# Side-chain swaps in a minibinder against a virion structural protein

The binder covers a surface of the target, a virion structural protein, made up of two strands and their neighboring loops, where exposed backbone runs alongside largely nonpolar side chains. The binder is a 79-residue minibinder. All structures and binding effects described here are computational predictions rather than laboratory measurements.

Target sequence: MANTFKVVNFAAEPNTAGANSGAAYDVYTAGSGVTAIVLGLVLANIHTSQITADVRLVSTTSARGGNNDVANGTSVIIAGAPIPVGSSLEIMSGNKVVLEAGDKLSIDCSVADKLSGTLSIMEIT

Starting binder sequence: SYSFVDIVVLNPKGQIVLHIEIGKPSDEEVARLRERAEEYVEREGVEDYFLLVWRLPDDEEEYEDIKRWLRRRFGVELN

A model of the two together, with the target as the first chain:
């Protein structure tokens, strides 16, 4: 079993996924044979006005022997958090978010290509 | 550099859930804030903790939106 620390950067959401409201961008998908632990997430506003950000965990509970969600296994970690001009919002948690193989962390923002982010991960194989 | 007011938001249990650093902190100052936040989260077992570095705080509408979000997310009220 190996523990590997990894940084996943996304420099501005790369297309109009955020701008289309509800079309989130999948910034990380845990690979086959990987368990990933989210260590931190930094969201920076690179726009000339305020933006809002959404962060979602996409995971199917049936893959873990249960069905605890009404649909597709998506849970909302952050809904509509405002990030002022020139500012950044960092999320830290005492309860770690765990991604099993195929699970995704998805991010959306109110203005296309105006969110820059850094995701810190530990992958366990 | 000039800093305005640091804001610390508490949940009903008295735990810090948001620290707003207002002004233009250096990268080193932000790293120290992050380290302190990580230590706090681990020591106190805080489930959710946010660090907002708010560099351009002269838009009252932005502050109102932050207050609205805090009310919605944490049930807290700022002046």
């Amino acid at each position: 079993m190996a523990n590997t620390f990894k940084v996943v950067n996304f420099a501005a959401e790369p297309n109009t996924a955020g701008a289309n409201s509800g079309a989130a961008y999948d910034v990380y998908t845990a690979g086959s044979g990987v368990t990933a632990i989210v260590l931190g997430l930094v969201l920076a506003n690179i726009h000339t006005s305020q933006i809002t950000a959404d962060v979602r965990l996409v995971s199917t509970t049936s893959a873990r022997g249960g069905n605890n969600d009404v649909a597709n296994g998506t849970s909302v970690i952050i809904a509509g958090a405002p990030i002022p001009v020139g500012s950044s919002l960092e999320i830290m948690s005492g309860n770690k978010v765990v991604l099993e193989a195929g699970d995704k962390l998805s991010i959306d923002c109110s203005v296309a290509d105006k969110l820059s982010g850094t995701l810190s991960i530990m992958e366990i194989t | 550099s000039y800093s305005f007011v640091d804001i610390v938001v508490l949940n009903p249990k008295g735990q810090i859930v948001l620290h707003i650093e207002i002004g233009k902190p250096s990268d080193e100052e932000v790293a120290r804030l992050r380290e302190r936040a990580e230590e706090y989260v681990e020591r106190e077992g805080v489930e959710d903790y946010f660090l907002l570095v708010w560099r351009l705080p002269d838009d009252e509408e932005e502050y109102e939106d932050i207050k609205r979000w805090l009310r919605r997310r944490f049930g807290v009220e700022l002046n």

At the start, the binder's third strand pairs with the target's Ser88 to Met92 stretch. Its first helix lies over target Glu90, Met92 and Ser93, and its second over target Gln50 and the Gly80 to Pro84 segment. Each step makes swaps in the binder and is compared with the working design, the best one up to that point.

## Step 1: F50L and R68E

Binder Phe50, in the third strand, rests against target Ile78, Leu89 and Ile91, while Arg68, in the second helix, has no lasting target contact. The two swaps are predicted to stabilize the complex, and both enter the working design.

Leu50 only grazes target Ile91, Met92 and Ser93, and Glu68 stays clear. The binder shifts: its Val53 now pairs with target Glu90 instead of Ser88, and its Tyr49 with Gly94 instead of Met92. The smaller side chain may allow this new strand alignment, but neither swap is tested alone.

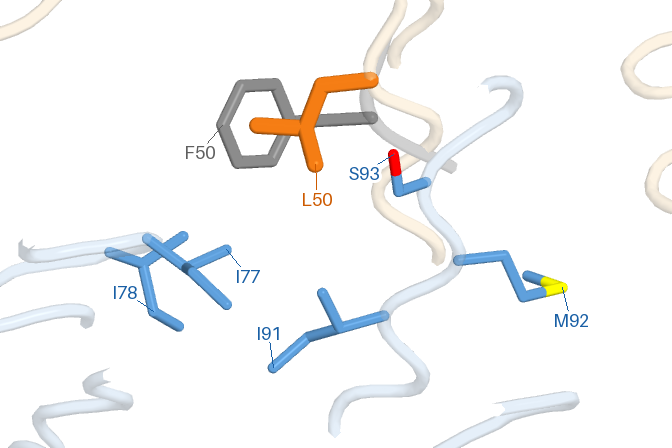
F50L near target Ile78, Ile91, Met92 and Ser93, with the old binder laid onto the new pose (old side chain gray, new orange, target residues blue). In every panel, a dashed line is a polar contact in that particular model; the description keeps to bonds found in a majority of the models.

## Step 2: E38D and V53A

Binder Glu38, in the first helix, brushes target Lys96, and Val53 hydrogen-bonds backbone to backbone with target Glu90. Carrying both swaps, the binder is predicted to bind far worse, and they are dropped.

No reliable bound arrangement emerges. Alanine favors strands less than valine, and aspartate favors helices less than glutamate, so either could unsettle the fold.

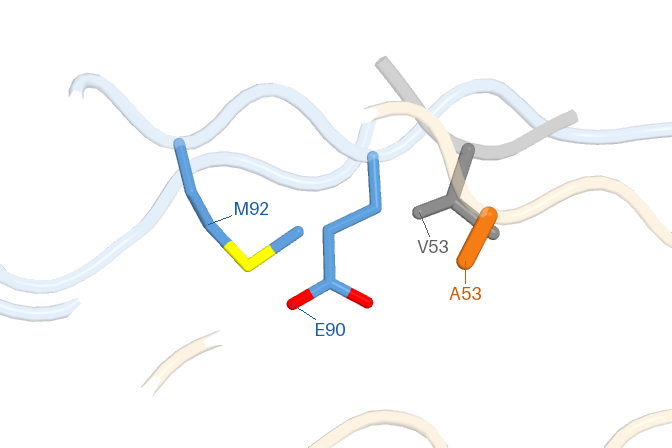
V53A near target Glu90 and Met92, with the variant laid onto the earlier pose.

## Step 3: L52F

Binder Leu52, in the third strand, lies against target Ile91. Swapping in phenylalanine is expected to leave a weaker binder, so leucine stays.

The binder shifts, placing Phe52 against target Pro84 and Leu89, where Leu52 began. Binder Tyr49 loses its pairing with target Gly94, and Glu38 nears the like-charged target Glu90. In this design the ring seems to favor the original alignment.

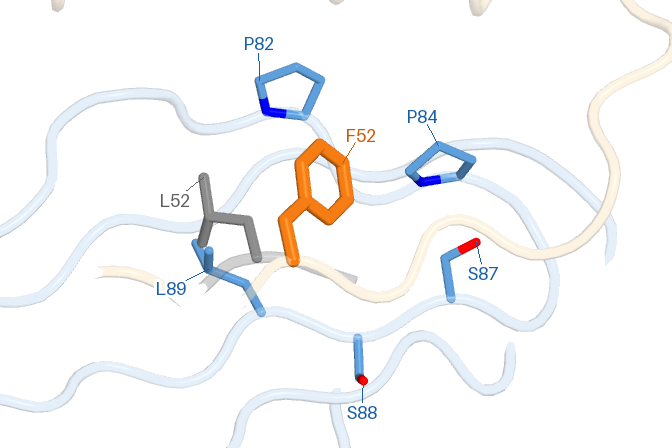
L52F near target Pro84, Ser88 and Leu89, with the old binder laid onto the new pose.

## Step 4: Y49R, L56F and P57G

These binder loop residues flank the third strand. Tyr49 bonds through its backbone to target Gly94 and Asn95, Leu56 touches target Pro84, and Pro57 covers target Gly86 and Ser87. The swaps appear to leave predicted affinity much lower and are discarded.

The variant cannot be placed with confidence. Disturbing both ends of the paired strand may loosen it, though no single swap can be blamed.

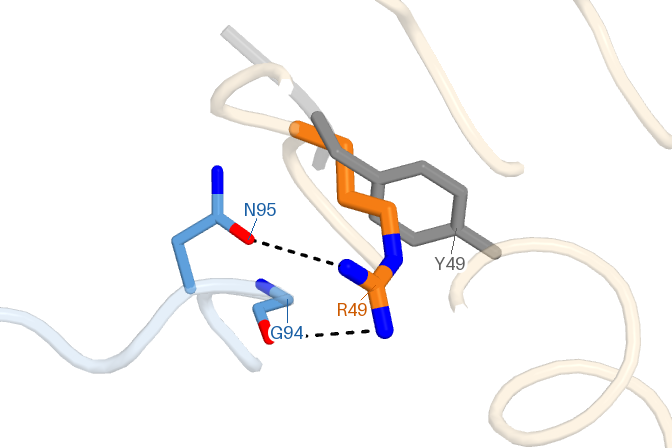
Y49R near target Gly94 and Asn95.

## Step 5: V41R and D48Y

Binder Val41, in the first helix, sits against target Gly94, and loop residue Asp48 skims target Asn95. The variant is predicted to be strongly affinity-lowering and is not kept.

Its placement is uncertain. Both side chains grow beside a closely approached target loop, and arginine brings positive charge toward target Lys96, so crowding or repulsion is plausible.

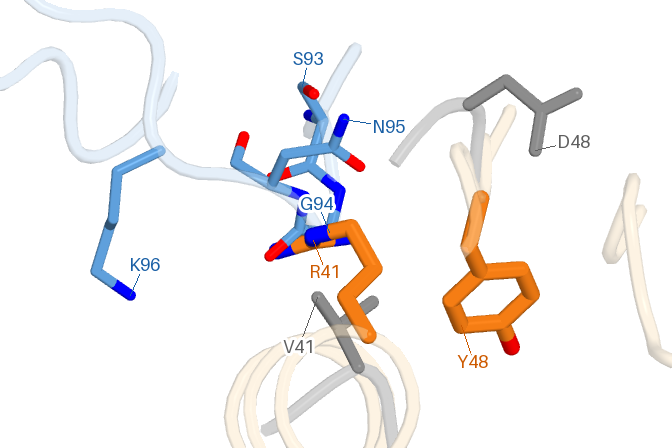
V41R and D48Y near target Gly94, Asn95 and Lys96, with the variant laid onto the earlier pose.

## Step 6: A37G

Binder Ala37, in the first helix, makes marginal contact with target Gly94. What A37G produces is essentially unaltered predicted binding, and alanine stays.

Gly37 grazes target Met92. Binder Leu50 gains contact with target Ser93, while Trp69 loses contact with Ala79. The alanine methyl group apparently contributes little.

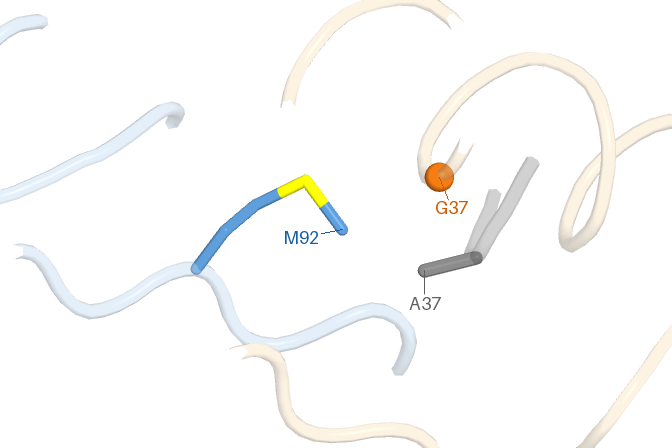
A37G near target Met92.

## Step 7: E38R and D48N

Binder Glu38 and Asp48 lightly touch target Lys96 and Asn95, respectively. The swaps leave the modelled complex about as stable as before and are not adopted.

Arg38 hydrogen-bonds to the backbone of target Leu39 and lies along target Met92, while Asn48 has no persistent contact. The added contacts bring no evident gain, and neither acidic group seems essential.

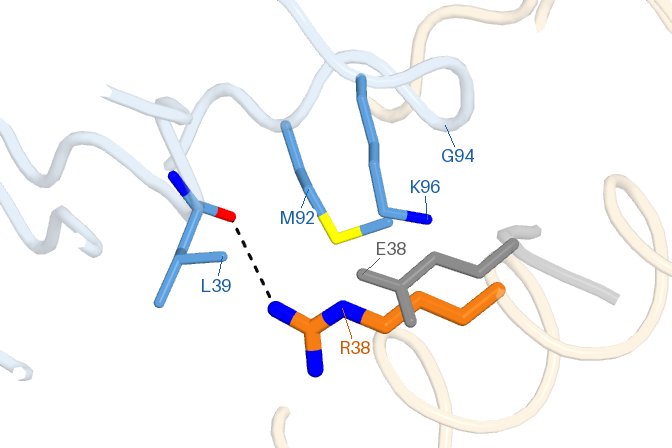
E38R near target Leu39, Met92 and Lys96.

## Step 8: R55Y

Binder Arg55, at the end of the third strand, pairs through its backbone with target Ser88. Carrying R55Y, the binder is predicted to bind better, and this becomes the working design.

Tyr55 keeps the pairing and both hydrogen-bonds to and leans against target Glu90. The gain probably comes from a fairly rigid ring that covers the neighboring strand while offering a hydroxyl group.

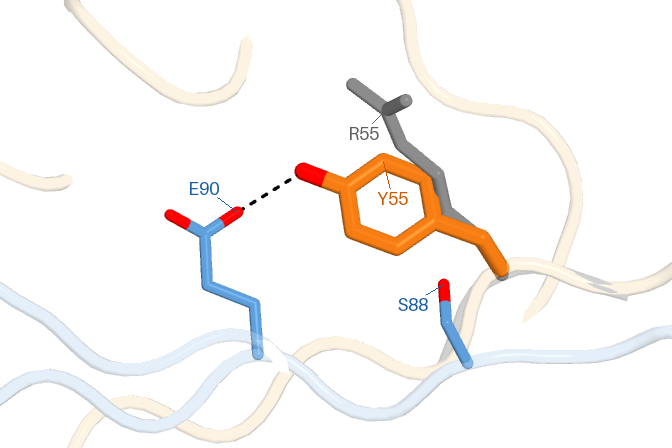
R55Y near target Ser88 and Glu90.

## Step 9: F4Y, Y55R and P57S

Binder Phe4, in the first strand, is off the interface. Tyr55 engages target Ser88 and Glu90, and Pro57 covers target Gly86 and Ser87. Swapping in all three is expected to give a stronger binder, and all carry forward.

Tyr4 stays clear, and the restored Arg55 retains only the pairing with target Ser88. Ser57 touches target Gly86 and hydrogen-bonds to the Val85 backbone and, through its own backbone, to Ser87. Binder Ala37 and Glu38 settle against target Met92, and Leu52 against Leu89.

Serine supplies a hydroxyl and a backbone NH that proline lacks, which may outweigh the loss of Tyr55. Its effect cannot be separated from that of F4Y.

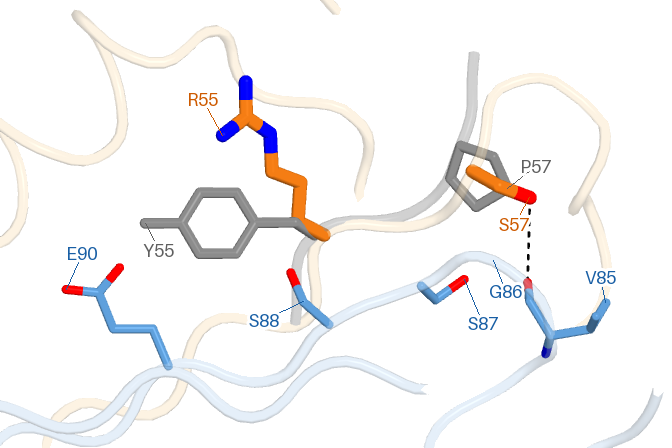
P57S and Y55R near target Val85, Gly86, Ser87, Ser88 and Glu90.

## Step 10: D6L, P12S and I16L

Binder Asp6, in the first strand, and loop residues Pro12 and Ile16 make no sustained target contact. The swaps appear to leave predicted affinity far lower and are dropped.

The new residues also stay clear, yet binder Ala37 and Glu38 lose target Met92, and Val41 loses Gly94. An effect on the fold may be displacing the first helix.

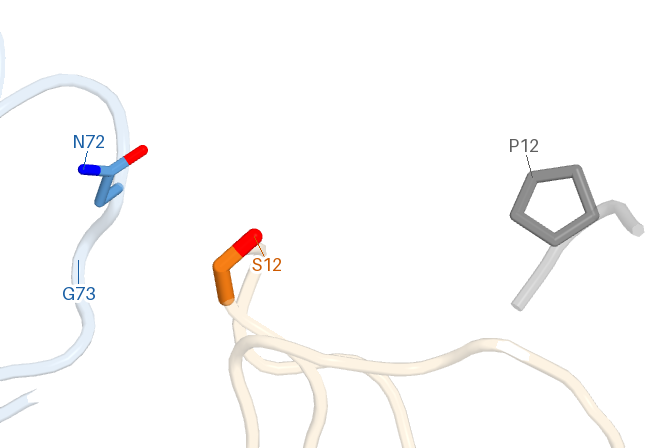
P12S near target Asn72 and Gly73, with the old binder laid onto the new pose.

## Step 11: L52F and I66V

Binder Leu52 now contacts target Leu89 and Ile91, and Ile66, in the second helix, contacts target Pro82 and Pro84. The variant is predicted to be roughly affinity-preserving and is not adopted.

Phe52 additionally reaches target Ile78, and Val66 holds both prolines, but binder Trp69 loses its hydrogen bond to the target Gly80 backbone. Both patches seem to accept these nonpolar replacements.

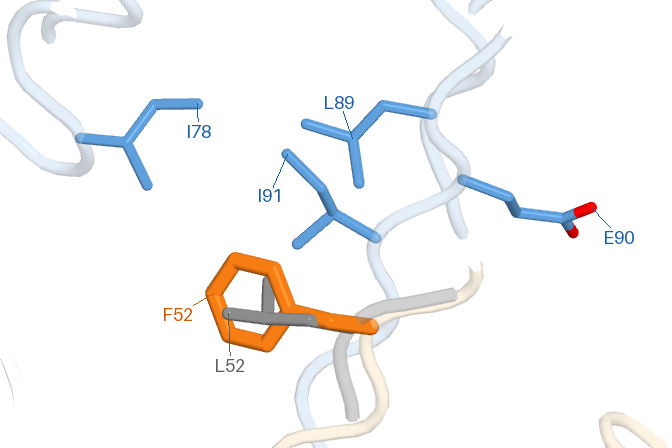
L52F near target Ile78, Leu89 and Ile91.

## Step 12: L52F, I66V and R73N

Binder Leu52 and Ile66 start with the same contacts, and Arg73, in the second helix, just reaches target Ile77. What these swaps produce is much weaker predicted binding, and none is kept.

No dependable complex is found. Only R73N distinguishes this variant from the previous one, implicating it in this combination. So faint a contact hardly explains the loss, but asparagine's poor fit to helices might.

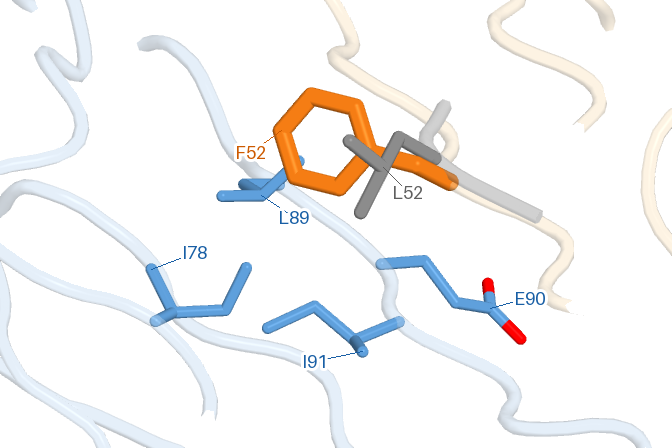
L52F near target Ile78, Leu89 and Ile91, with the variant laid onto the earlier pose.

## Step 13: L52F

Binder Leu52, against target Leu89 and Ile91, is swapped alone. The stability of the modelled complex is about unchanged, and leucine stays.

Phe52 again adds target Ile78, without the shift seen in step 3. The ring's effect seems to depend on the surrounding design, but in neither setting does it help.

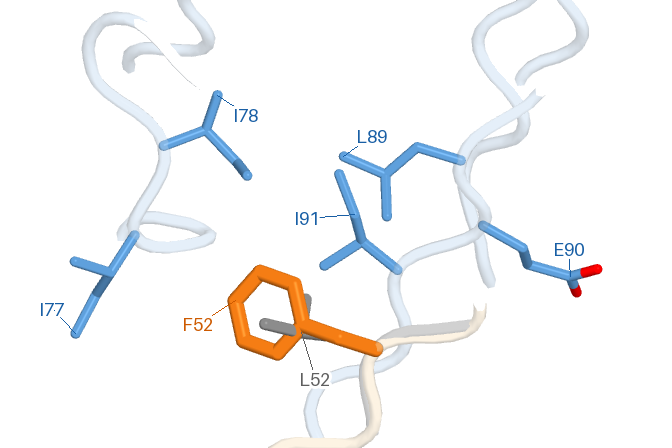
L52F near target Ile77, Ile78, Leu89 and Ile91.

## Step 14: S3P, D6L and L52F

Binder Ser3 and Asp6, in the first strand, are away from the target, while Leu52 touches target Leu89 and Ile91. Carrying these swaps, the binder is predicted to bind far worse, and they are discarded.

Phe52 contacts the target as before, and Pro3 and Leu6 stay clear. Despite gains elsewhere, binder Ala37 loses target Met92 and Val41 loses Gly94. Since L52F alone is neutral, the first-strand swaps are the likely cause. Proline can interrupt a strand, and D6L also appears in step 10, but neither is isolated.

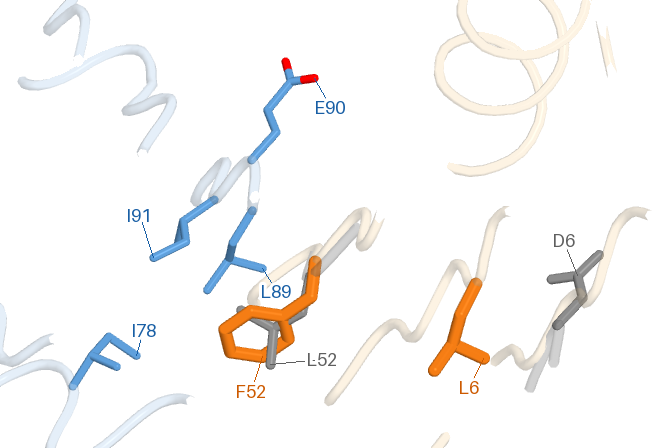
L52F and D6L, shown with target Ile78, Leu89 and Ile91.

## Step 15: V9I, E62G and I66V

Binder Val9, in the first strand, is off the interface, loop residue Glu62 brushes target Pro84, and Ile66 spans target Pro82 and Pro84. The swaps are expected to leave a much weaker binder and are not kept.

Ile9 stays clear, Gly62 skims target Gln50 and Pro84, and Val66 retains only Pro84. Binder Asp65 loses target Pro82, and Glu60 loses Pro84. Because I66V is tolerated in step 11, a flexible glycine ahead of the second helix, or V9I, is more suspect.

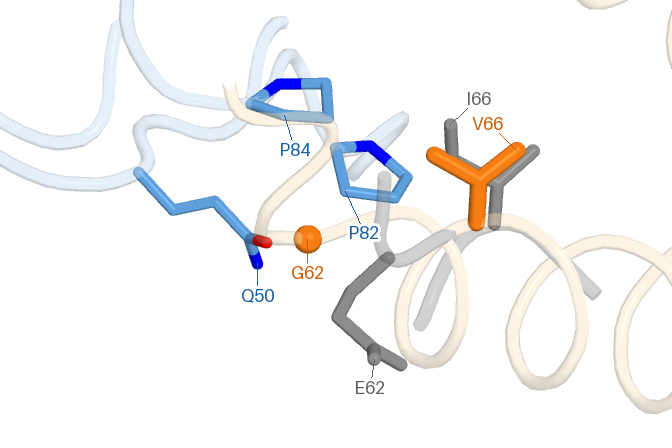
I66V and E62G near target Gln50, Pro82 and Pro84.

## Step 16: E47Y, D48H and W69L

In the binder's loop, Glu47 bonds through its backbone to target Asn95, which Asp48 grazes. Trp69, in the second helix, covers target Ile78 through Pro82 and hydrogen-bonds to the Ala79 and Gly80 backbone. The swaps appear to leave predicted affinity far lower and are dropped.

The bound arrangement is unresolved. Leucine offers neither tryptophan's broad face nor its ring NH, making W69L a likely contributor, though the loop swaps may share responsibility.

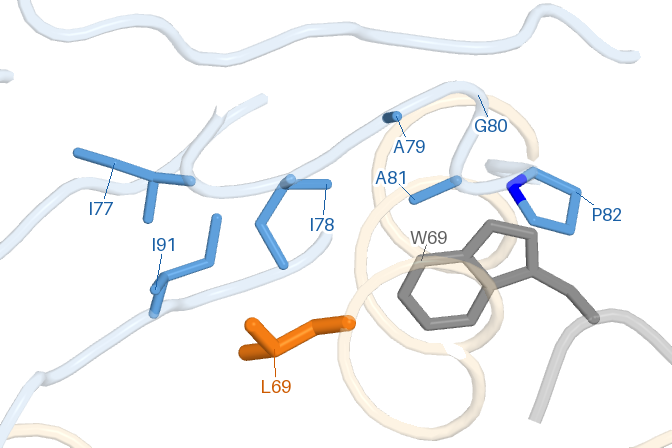
W69L near target Ile78, Ala79, Gly80, Ala81 and Pro82, with the variant laid onto the earlier pose.

## Step 17: H19E and L70F

Neither binder His19, in the second strand, nor Leu70, in the second helix, stays in contact with the target. The variant is predicted to be affinity-lowering and is not adopted.

The replacements also stay clear. Binder Arg55 gains a salt bridge with target Glu90, but the first helix loses contacts with target Met92 and Gly94. The effect is presumably indirect, through the binder's internal packing.

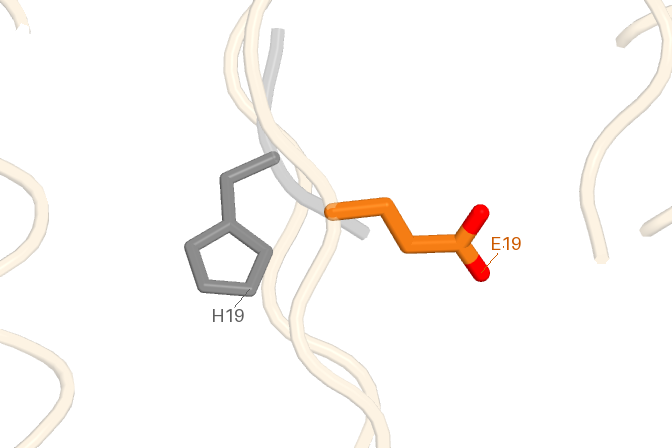
H19E, with the old binder laid onto the new pose and no target residue close enough to draw.

## Step 18: A37F

Binder Ala37 now rests against target Met92. What A37F produces is about the same predicted binding, and alanine stays.

Phe37 touches target Met92 and Ser93. Together with the glycine result, this suggests that side-chain size matters little here.

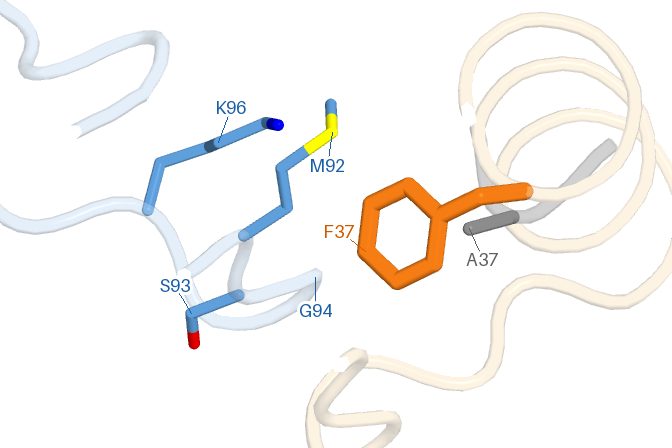
A37F near target Met92, Ser93 and Gly94.

## The final design

The best design is that of step 9, which differs from the start by F4Y, F50L, P57S and R68E. It is predicted to bind far better than the starting binder, with a confidently modelled interface.

Final binder sequence: SYSYVDIVVLNPKGQIVLHIEIGKPSDEEVARLRERAEEYVEREGVEDYLLLVWRLSDDEEEYEDIKEWLRRRFGVELN

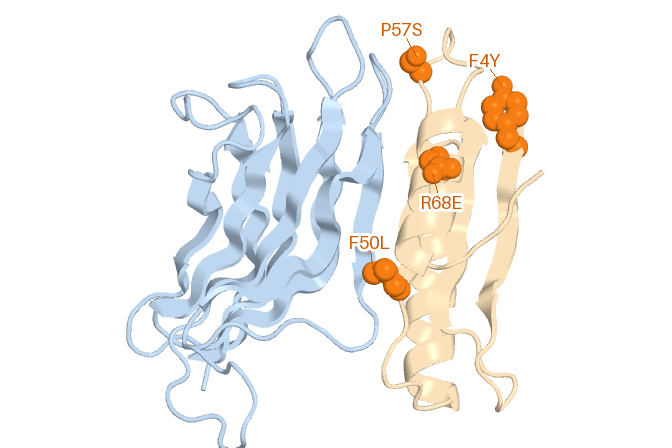
The final complex, with the target pale blue, the binder pale orange and side chains that differ from the start as orange spheres.

## What the predictions favor

The predictions favor a binder strand whose backbone at positions 49, 51, 53 and 55 pairs with target Gly94, Met92, Glu90 and Ser88, respectively. The best design supports it with leucine at 50, strand-forming valine at 53, and leucine at 52 against target Leu89 and Ile91. A small hydrogen-bonding residue at 57 appears to suit the target's Val85 to Ser87 loop. Tyrosine at 55 helps alongside Pro57 but is untested with Ser57.

On one flank, the favored arrangement has binder Trp69 spread over target Ile78 to Pro82, with a branched nonpolar residue at 66 against the target prolines. On the other, binder Arg34 forms a salt bridge with target Glu90, a compact Val41 meets target Gly94, and position 37 accepts small or large side chains.

Extra bulk at binder positions 37 and 52 brings no predicted benefit. The predictions argue against the combinations that put large residues beside target Gly94 and Asn95, remove binder Trp69 or Arg73, or place glycine at 57 or 62. They also favor keeping binder Asp6 and treating the supporting fold cautiously, since swaps that never touch the target can still weaken predicted binding.